# Antibody changes against ribosomal protein bS20

The target is the small ribosomal subunit protein bS20 from Verrucomicrobiota (possibly one domain of it): MANTKASLKDIRQIEKRTEHNKQVRSRLKTLARKVKAARATGDSDQAKSAARDYIAASDKAAKSSIIHPNKANRHKASVSDLVR

The starting binder is an antibody Fv, with heavy chain H: and light chain L:, VH: EVQLVESGAEVKKPGASVKVSCKASGYTFTLAVMHWVRQAPGQRLEWMGWIFPYNGETKYSQKFQDRVTITRDTSASTAYMELSSLRSEDTAIYYCARLEDFLGVLLLPDDDDNGDYWGQGTLVTVSS VL: QSALTQPASVSGSPGQSITISCTGTSSNIGADDDVSWFQQHPGKAPKLMLYDVSIRSSGVSSRFSGSKSGNTASLTISGLQAEDEADYYCSSYDNSDVYVFGGGTKLTVL

A model of the two together, with the target as the first chain:
Amino acid sequence: MANTKASLKDIRQIEKRTEHNKQVRSRLKTLARKVKAARATGDSDQAKSAARDYIAASDKAAKSSIIHPNKANRHKASVSDLVR
Amino acid sequence: EVQLVESGAEVKKPGASVKVSCKASGYTFTLAVMHWVRQAPGQRLEWMGWIFPYNGETKYSQKFQDRVTITRDTSASTAYMELSSLRSEDTAIYYCARLEDFLGVLLLPDDDDNGDYWGQGTLVTVSS
Amino acid sequence: QSALTQPASVSGSPGQSITISCTGTSSNIGADDDVSWFQQHPGKAPKLMLYDVSIRSSGVSSRFSGSKSGNTASLTISGLQAEDEADYYCSSYDNSDVYVFGGGTKLTVL
Repeated sequence: MANTKASLKDIRQIEKRTEHNKQVRSRLKTLARKVKAARATGDSDQAKSAARDYIAASDKAAKSSIIHPNKANRHKASVSDLVR
Repeated sequence: EVQLVESGAEVKKPGASVKVSCKASGYTFTLAVMHWVRQAPGQRLEWMGWIFPYNGETKYSQKFQDRVTITRDTSASTAYMELSSLRSEDTAIYYCARLEDFLGVLLLPDDDDNGDYWGQGTLVTVSS
Repeated sequence: QSALTQPASVSGSPGQSITISCTGTSSNIGADDDVSWFQQHPGKAPKLMLYDVSIRSSGVSSRFSGSKSGNTASLTISGLQAEDEADYYCSSYDNSDVYVFGGGTKLTVL
């Protein structure tokens, strides 16, 4: 819920962080679709590269508390076959 | 071909429990979130919960969290939904479903990549 | 329990376009682009039509399209056909990965 007693500066900072976190989560979706597309084409090198990028972004998002560590672990499990 | 096959219809008395099974085939069971959704006759869809079979992590609807338990047996590629303390309003068709959405981030083989898959539905009748 | 809000019914004639709305909150519809739409004919399991707001599921006609603005998602069916007569449900994850359905909309083709 919005804090109606917060200063205008605090409200703007909350909105900026909310938008940043949304952009990080949106990028995770984009990377996931990239892995899916690479699997569909059968391009093994592209799929492995996309999986590594997806894992790195998932770990970074969890480290920054943008996603829960359990969610990052689910994401990494789903591409684990591509990275041994 | 992906299939989800549920256990047969059940008739229960109020206060009993029911456990519905959902056997998956045609894809890597552990890498896809499995949802449980019910629909009472003439009523809307109600989400009950999901399980991630790789590690057994679950999320439950607030409505059902005190009465539902979702589990899996990875060696049998089977998910289970158990609903306890049954009431007449729990009479419904219970579906398992694998959905094509971001939460699962499913990077399954090509023949498993597309679409949603639903079990055939399990009718549970609760009558006094 | 709060669901996503949909109109109870909509109707249209063959060949027309119709739009079904789905209104949630900033915690679900407004949080991320993970809105799905399901079609359900009587006596059948639901079928996914769209996911991630606007991506058509495999085999779904381009007559089905989706969009979102703020906390409201929309399903548009153009070139309405008799077979489109069904119940339609929206769904979304919230920002804690809890899933929620809308109340459903009965589409009647006149």

Where does it sit? On a helical, strongly basic face of the target. H:Phe52 packs on target Arg74 and Ala77, H:Phe102 on Leu28, Lys29, Ala32 and His75, and H:Leu107 on Val35, Lys36 and Val79. Acids face the basic residues: H:Glu57 pairs with Arg74, H:Glu100 with Lys36, L:Asp32 with Arg25, L:Asp52 with Lys29 and Arg33, and L:Asp97 with Lys71 and Arg74. Residues are numbered sequentially along each chain.

All structures and binding outcomes here are computed; none has been measured. Each mutant is compared with the working design, the best so far.

## Does binding survive H:leucine 31 to phenylalanine with L:tyrosine 51 to histidine intact?

Prediction: No, it weakens, and the working design stays as it was. H:Leu31, in the first heavy-chain loop, lightly touches target Ala77 and Ser78; L:Tyr51, in the framework, grazes Lys36. The model places neither replacement with confidence, so the contacts give no clear reason, and the two changes can't be separated.

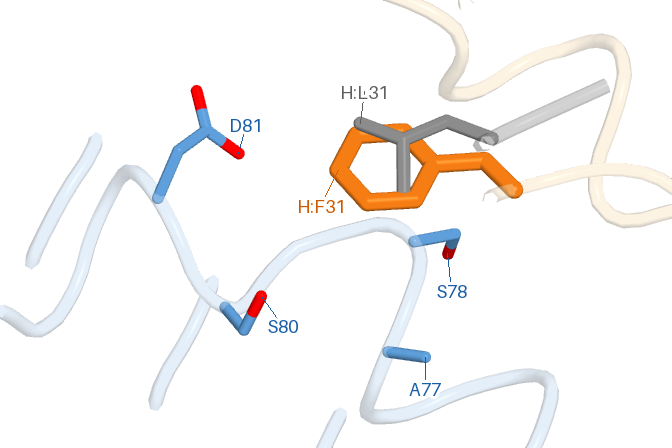
H:leucine 31 to phenylalanine near target Ala77 and Ser78, with the old side chain gray, the new one orange and target residues blue. Each close-up shows one of several predicted models, with close polar atoms joined by dashes; the text goes by what most predictions agree on, which may be fewer bonds.

## Is H:aspartate 111 to glutamate with L:serine 96 to aspartate harmful or helpful?

Prediction: Helpful, apparently, and both changes join the working design. Both residues lie in third loops, and neither old side chain has a steady target contact. H:Glu111 now grazes target Lys36, where its negative charge plausibly suits the lysine. L:Asp96 still touches nothing steadily, and H:Leu31 gains packing on Ser78. The pair shares the credit.

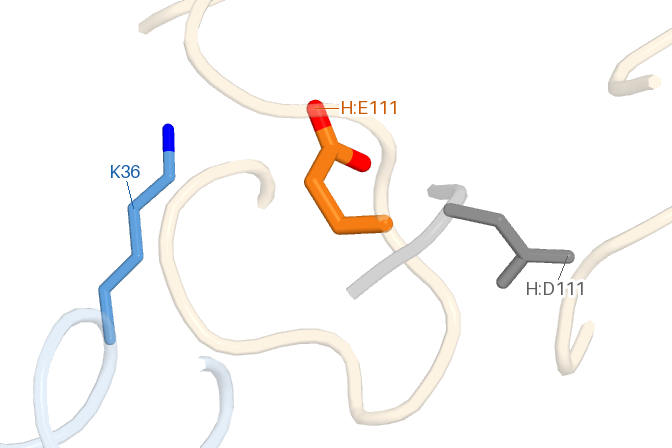
H:aspartate 111 to glutamate near target Lys36, with the old binder laid onto the new pose.

## Could you kindly advise me whether H:proline 109 to glutamate with L:aspartate 33 to tryptophan weakens or strengthens the grip of this binder on the target?

Prediction: Weakens it, so neither change is kept. H:Pro109, in the third heavy-chain loop, packs on target Arg39; H:Glu109 only skims Arg39 and Ala40. L:Trp33, in the first light-chain loop, keeps the backbone hydrogen bond to Lys29 and adds packing on Arg25, Ile67 and Lys71, while L:Asp32 loses its packing on Arg25. The gains outnumber the losses, so the contacts don't explain the result.

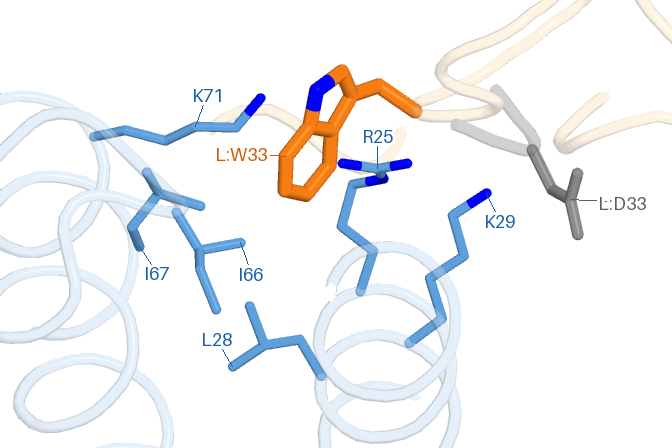
L:aspartate 33 to tryptophan near target Arg25, Lys29, Ile67 and Lys71, with the old binder laid onto the new pose.

## Is the interaction with the target likely to be reinforced by L:aspartate 33 to leucine?

Prediction: No, likely left as is, and the working design is unchanged. L:Asp33 offers a backbone hydrogen bond to target Lys29; L:Leu33 merely brushes Arg25 and Lys29. Nearby, L:Asp32 loses its salt bridge with Arg25 while L:Asp34 gains one with Lys29. One charge pair replacing another may be why the balance holds.

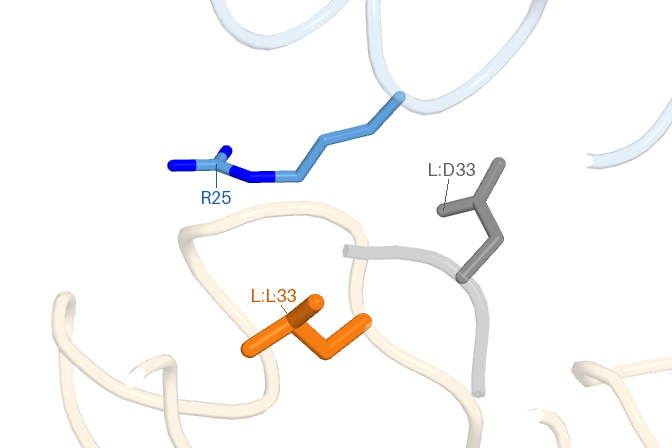
L:aspartate 33 to leucine near target Arg25, with the old binder laid onto the new pose.

## Tell me plainly whether H:phenylalanine 52 to leucine with L:aspartate 33 to asparagine helps or harms the binder's binding.

Prediction: Harms, and by a large margin; the mutant is dropped. H:Phe52, in the second heavy-chain loop, packs on target Arg74 and Ala77, and L:Asp33 makes its backbone hydrogen bond to Lys29. Neither replacement settles into a trustworthy position. Leucine is smaller and lacks the aromatic ring, which may matter, but the paired change shares the blame.

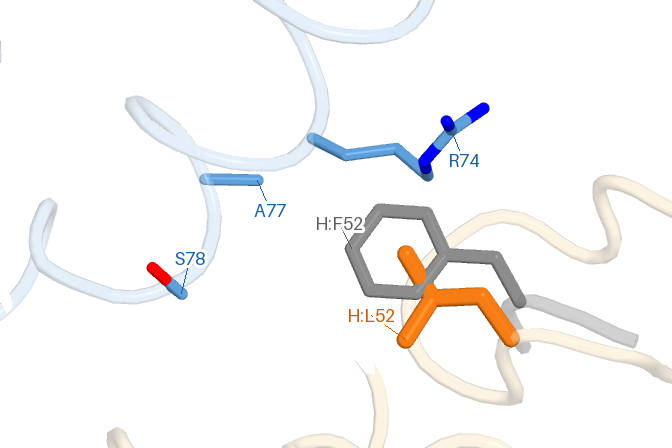
H:phenylalanine 52 to leucine near target Arg74, Ala77 and Ser78.

## Does binding survive H:leucine 108 to aspartate intact?

Prediction: No, it weakens, and the change is not carried forward. H:Leu108, in the third heavy-chain loop, only brushes target Arg39. H:Asp108 has no steady contact, despite a charge opposite to arginine's. H:Phe102 also loses its packing on Leu28 and His75. Swapping a greasy side chain for a charged one probably unsettles the loop.

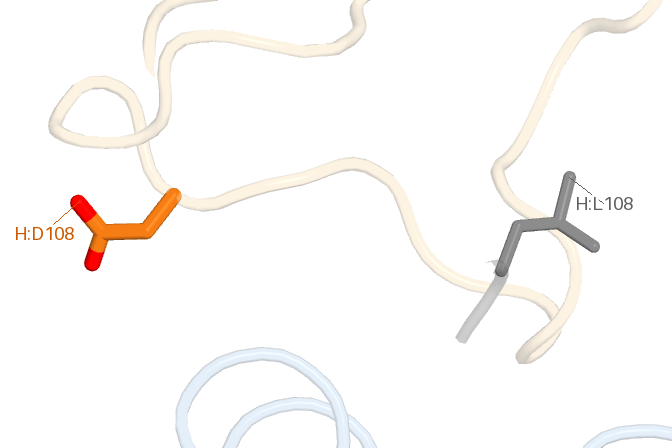
H:leucine 108 to aspartate, with the old binder laid onto the new pose and no target residue close enough to be drawn.

## Is H:phenylalanine 52 to tryptophan harmful or helpful?

Prediction: Harmful, apparently, and severely so; phenylalanine stays. This change stands alone, so the loss belongs to it. H:Phe52 packs on target Arg74 and Ala77, whereas the model finds no reliable placement for H:Trp52. Tryptophan is aromatic but larger, so size is a likely obstacle.

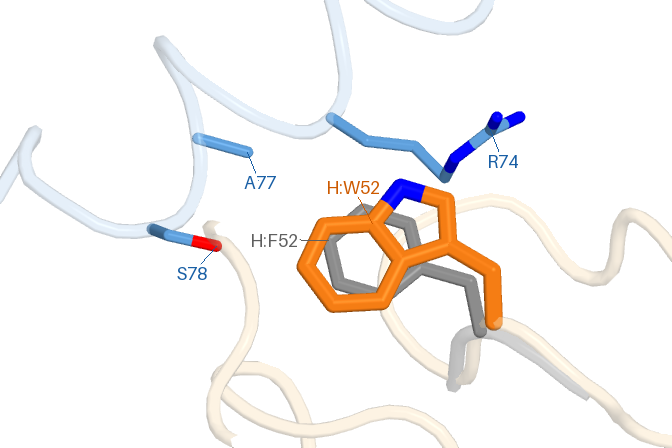
H:phenylalanine 52 to tryptophan near target Arg74, Ala77 and Ser78, with the mutant laid onto the earlier design's pose.

## Could you kindly advise me whether H:phenylalanine 102 to asparagine with L:aspartate 32 to glutamate weakens or strengthens the grip of this binder on the target?

Prediction: Weakens it, and the working design stands. H:Phe102, in the third heavy-chain loop, packs on target Leu28, Lys29, Lys71 and His75; H:Asn102 keeps only Lys29. L:Glu32, in the first light-chain loop, retains both the packing and the salt bridge that L:Asp32 makes with Arg25. The smaller, polar asparagine probably covers too little surface, though the changes come together.

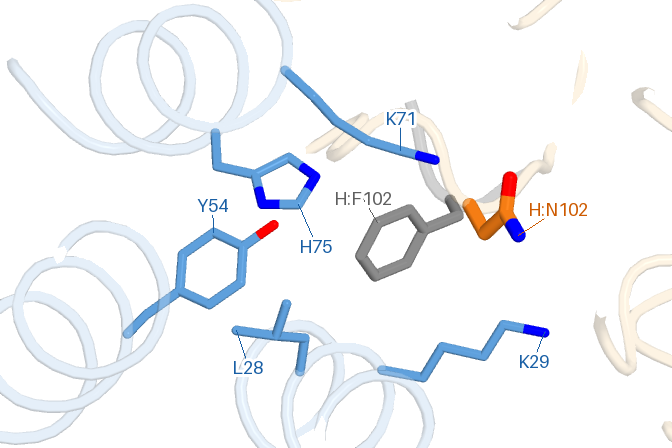
H:phenylalanine 102 to asparagine near target Leu28, Lys29, Lys71 and His75.

## Is the interaction with the target likely to be reinforced by H:glycine 104 to leucine with H:valine 105 to leucine?

Prediction: Yes, likely reinforced, and both changes enter the working design. In the third heavy-chain loop, H:Gly104 just touches target Ser78 and H:Val105 has no steady contact. H:Leu104 packs on His75, and H:Leu105 grazes Lys36. The binder shifts: H:Glu100 loses its salt bridge with Lys36, while H:Phe102 gains packing on Arg33. Added greasy surface may outweigh that loss; the two leucines share the credit.

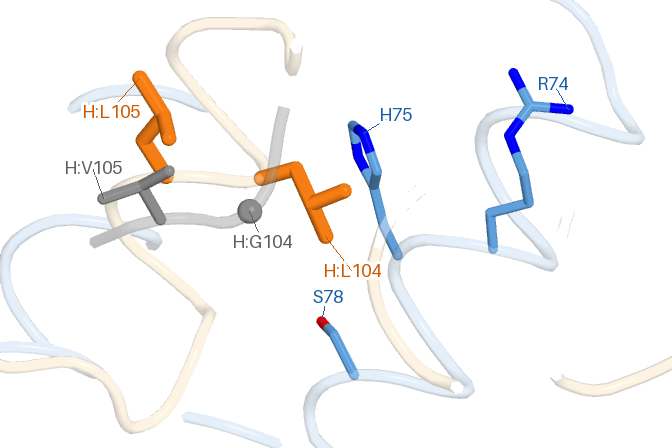
H:glycine 104 to leucine and H:valine 105 to leucine near target Arg74, His75 and Ser78.

## Tell me plainly whether L:aspartate 33 to tyrosine with L:aspartate 97 to asparagine helps or harms the binder's binding.

Prediction: Harms, so both aspartates stay. In the working design L:Asp33 now pairs with target Lys29, and L:Asp97, in the third light-chain loop, with Arg74. L:Tyr33 keeps only a backbone hydrogen bond to Lys29, and L:Asn97 has no steady contact. The binder shifts, and H:Trp50 loses its packing on Arg74. Removing two negative charges from a basic face is a likely cost.

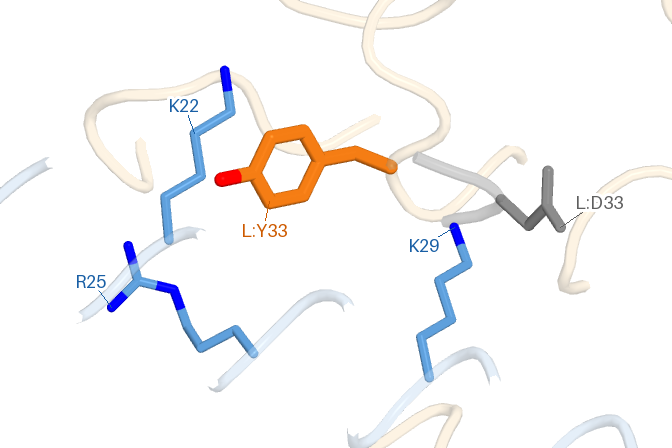
L:aspartate 33 to tyrosine near target Lys22, Arg25 and Lys29, with the old binder laid onto the new pose.

## Does binding survive H:phenylalanine 102 to threonine with L:aspartate 96 to glycine intact?

Prediction: No, it weakens drastically, and neither change is kept. H:Phe102 packs on target Lys29 and Arg33; H:Thr102 scarcely reaches Lys29. L:Asp96 lightly touches His68, while L:Gly96 makes a backbone hydrogen bond to Arg74. H:Glu57 loses its contacts with Asn70. Threonine is probably too small to replace the ring, but the pair leaves the blame shared.

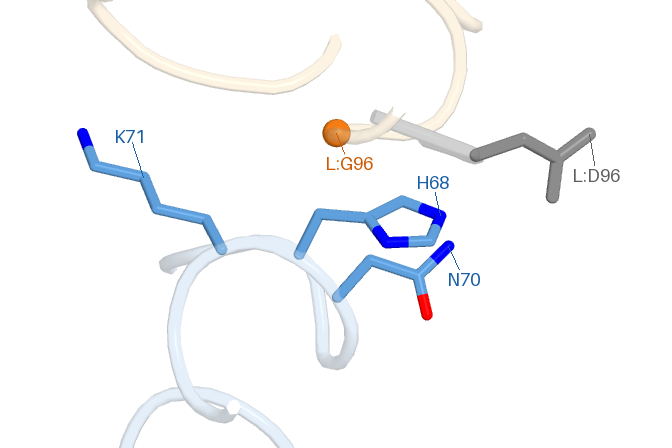
L:aspartate 96 to glycine near target His68, Asn70 and Lys71, with the old binder laid onto the new pose.

## Is H:phenylalanine 102 to tyrosine with H:leucine 107 to tyrosine harmful or helpful?

Prediction: Harmful, apparently, and by a wide margin; the mutant is set aside. H:Tyr102 still packs on target Lys29 and adds packing and a hydrogen bond to Lys71. H:Leu107, also in the third loop, packs on Ala32, Val35, Tyr54, His75 and Val79 and makes a backbone hydrogen bond to Arg39; H:Tyr107 keeps none of this. A larger, more polar side chain probably suits that greasy patch poorly, though neither change is tested alone.

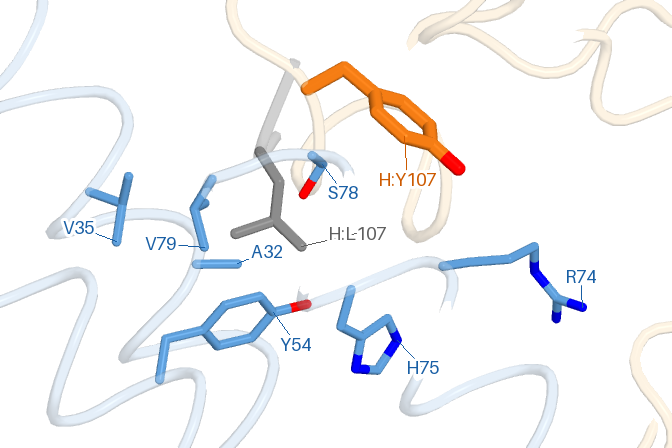
H:leucine 107 to tyrosine near target Ala32, Val35, Tyr54, His75 and Val79.

## Could you kindly advise me whether H:leucine 31 to valine with H:valine 33 to aspartate weakens or strengthens the grip of this binder on the target?

Prediction: Weakens it, greatly, and the working design remains. Both residues sit in the first heavy-chain loop. H:Leu31 packs on target Ala77 and Ser78, but the shorter H:Val31 packs on Asn70 instead. H:Val33 grazes Arg74; H:Asp33 has no steady contact. H:Tyr54 also loses Ala77. Lost packing is a plausible cause, with the two changes inseparable.

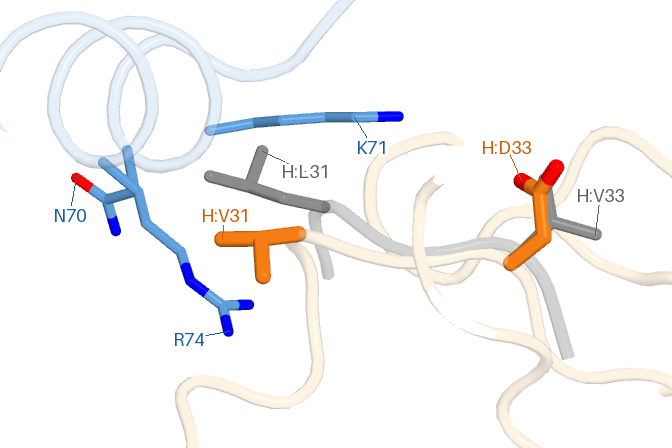
H:leucine 31 to valine and H:valine 33 to aspartate near target Asn70, Lys71 and Arg74, with the old binder laid onto the new pose.

## Is the interaction with the target likely to be reinforced by H:valine 33 to asparagine?

Prediction: Yes, likely reinforced, and the change is adopted. H:Val33 only grazes target Arg74, while H:Asn33 packs on it. Yet H:Trp50 loses its packing on Arg74, H:Glu57 its salt bridge there, and L:Asp34 its salt bridge with Lys71. Polar asparagine may suit the charged arginine, but the contacts alone don't account for the gain.

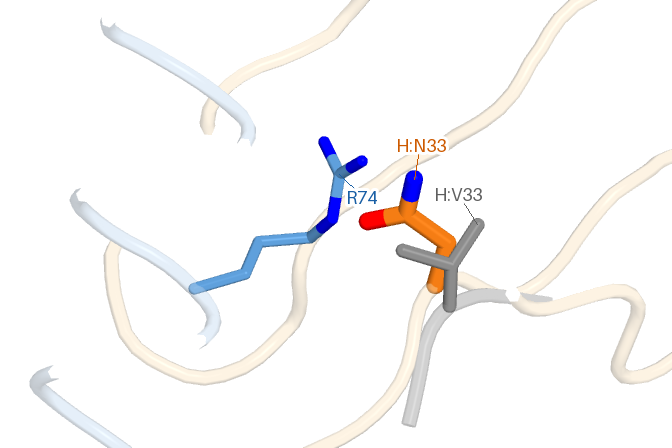
H:valine 33 to asparagine near target Arg74.

## Tell me plainly whether H:aspartate 101 to histidine with H:aspartate 113 to lysine helps or harms the binder's binding.

Prediction: Harms, and heavily; both aspartates stay. In the third heavy-chain loop, H:Asp101 packs on target Lys71, pairs with Arg74 and hydrogen-bonds to His75; H:His101 keeps only the packing on Lys71. H:Asp113 pairs with Lys36, and H:Lys113 has no steady contact. Losing two acids, with a lysine put in place of one, likely invites repulsion from this basic face.

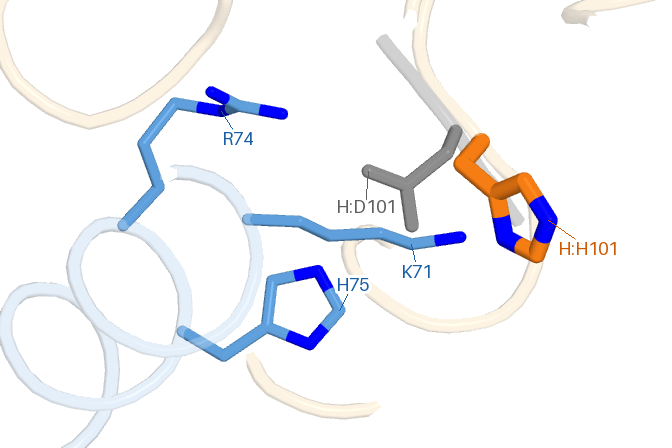
H:aspartate 101 to histidine near target Lys71, Arg74 and His75.

## Which design stands at the end?

The best is the working design with H:valine 33 to asparagine, H:glycine 104 to leucine, H:valine 105 to leucine, H:aspartate 111 to glutamate and L:serine 96 to aspartate. It is predicted to bind far better than the start: VH: EVQLVESGAEVKKPGASVKVSCKASGYTFTLANMHWVRQAPGQRLEWMGWIFPYNGETKYSQKFQDRVTITRDTSASTAYMELSSLRSEDTAIYYCARLEDFLLLLLLPDEDDNGDYWGQGTLVTVSS VL: QSALTQPASVSGSPGQSITISCTGTSSNIGADDDVSWFQQHPGKAPKLMLYDVSIRSSGVSSRFSGSKSGNTASLTISGLQAEDEADYYCSSYDNDDVYVFGGGTKLTVL

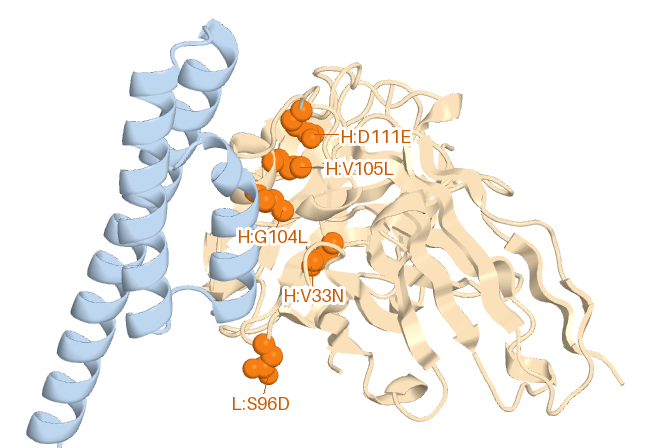
The whole final complex, target pale blue and binder pale orange, with side chains that differ from the start as orange spheres.

## What does this target want from a binder?

The predictions favor greasy side chains set among acids. H:52 wants phenylalanine: tryptophan alone fares far worse, as does leucine in a pair. H:102 also favors phenylalanine, since asparagine, threonine and tyrosine all lose, though always beside another change. Leucine suits H:107, against target Ala32, Val35 and Val79, as well as H:31, H:104 and H:108. Asparagine suits H:33, next to Arg74.

Acids belong opposite the target's lysines and arginines, notably at H:100, H:101, H:113, L:32, L:52 and L:97. L:33 is more forgiving, as leucine there changes little. What is best avoided? Swapping these acids for neutral or positive residues, shrinking H:102, or placing an acid at H:108. An opposite charge nearby doesn't guarantee a salt bridge, as H:108 shows.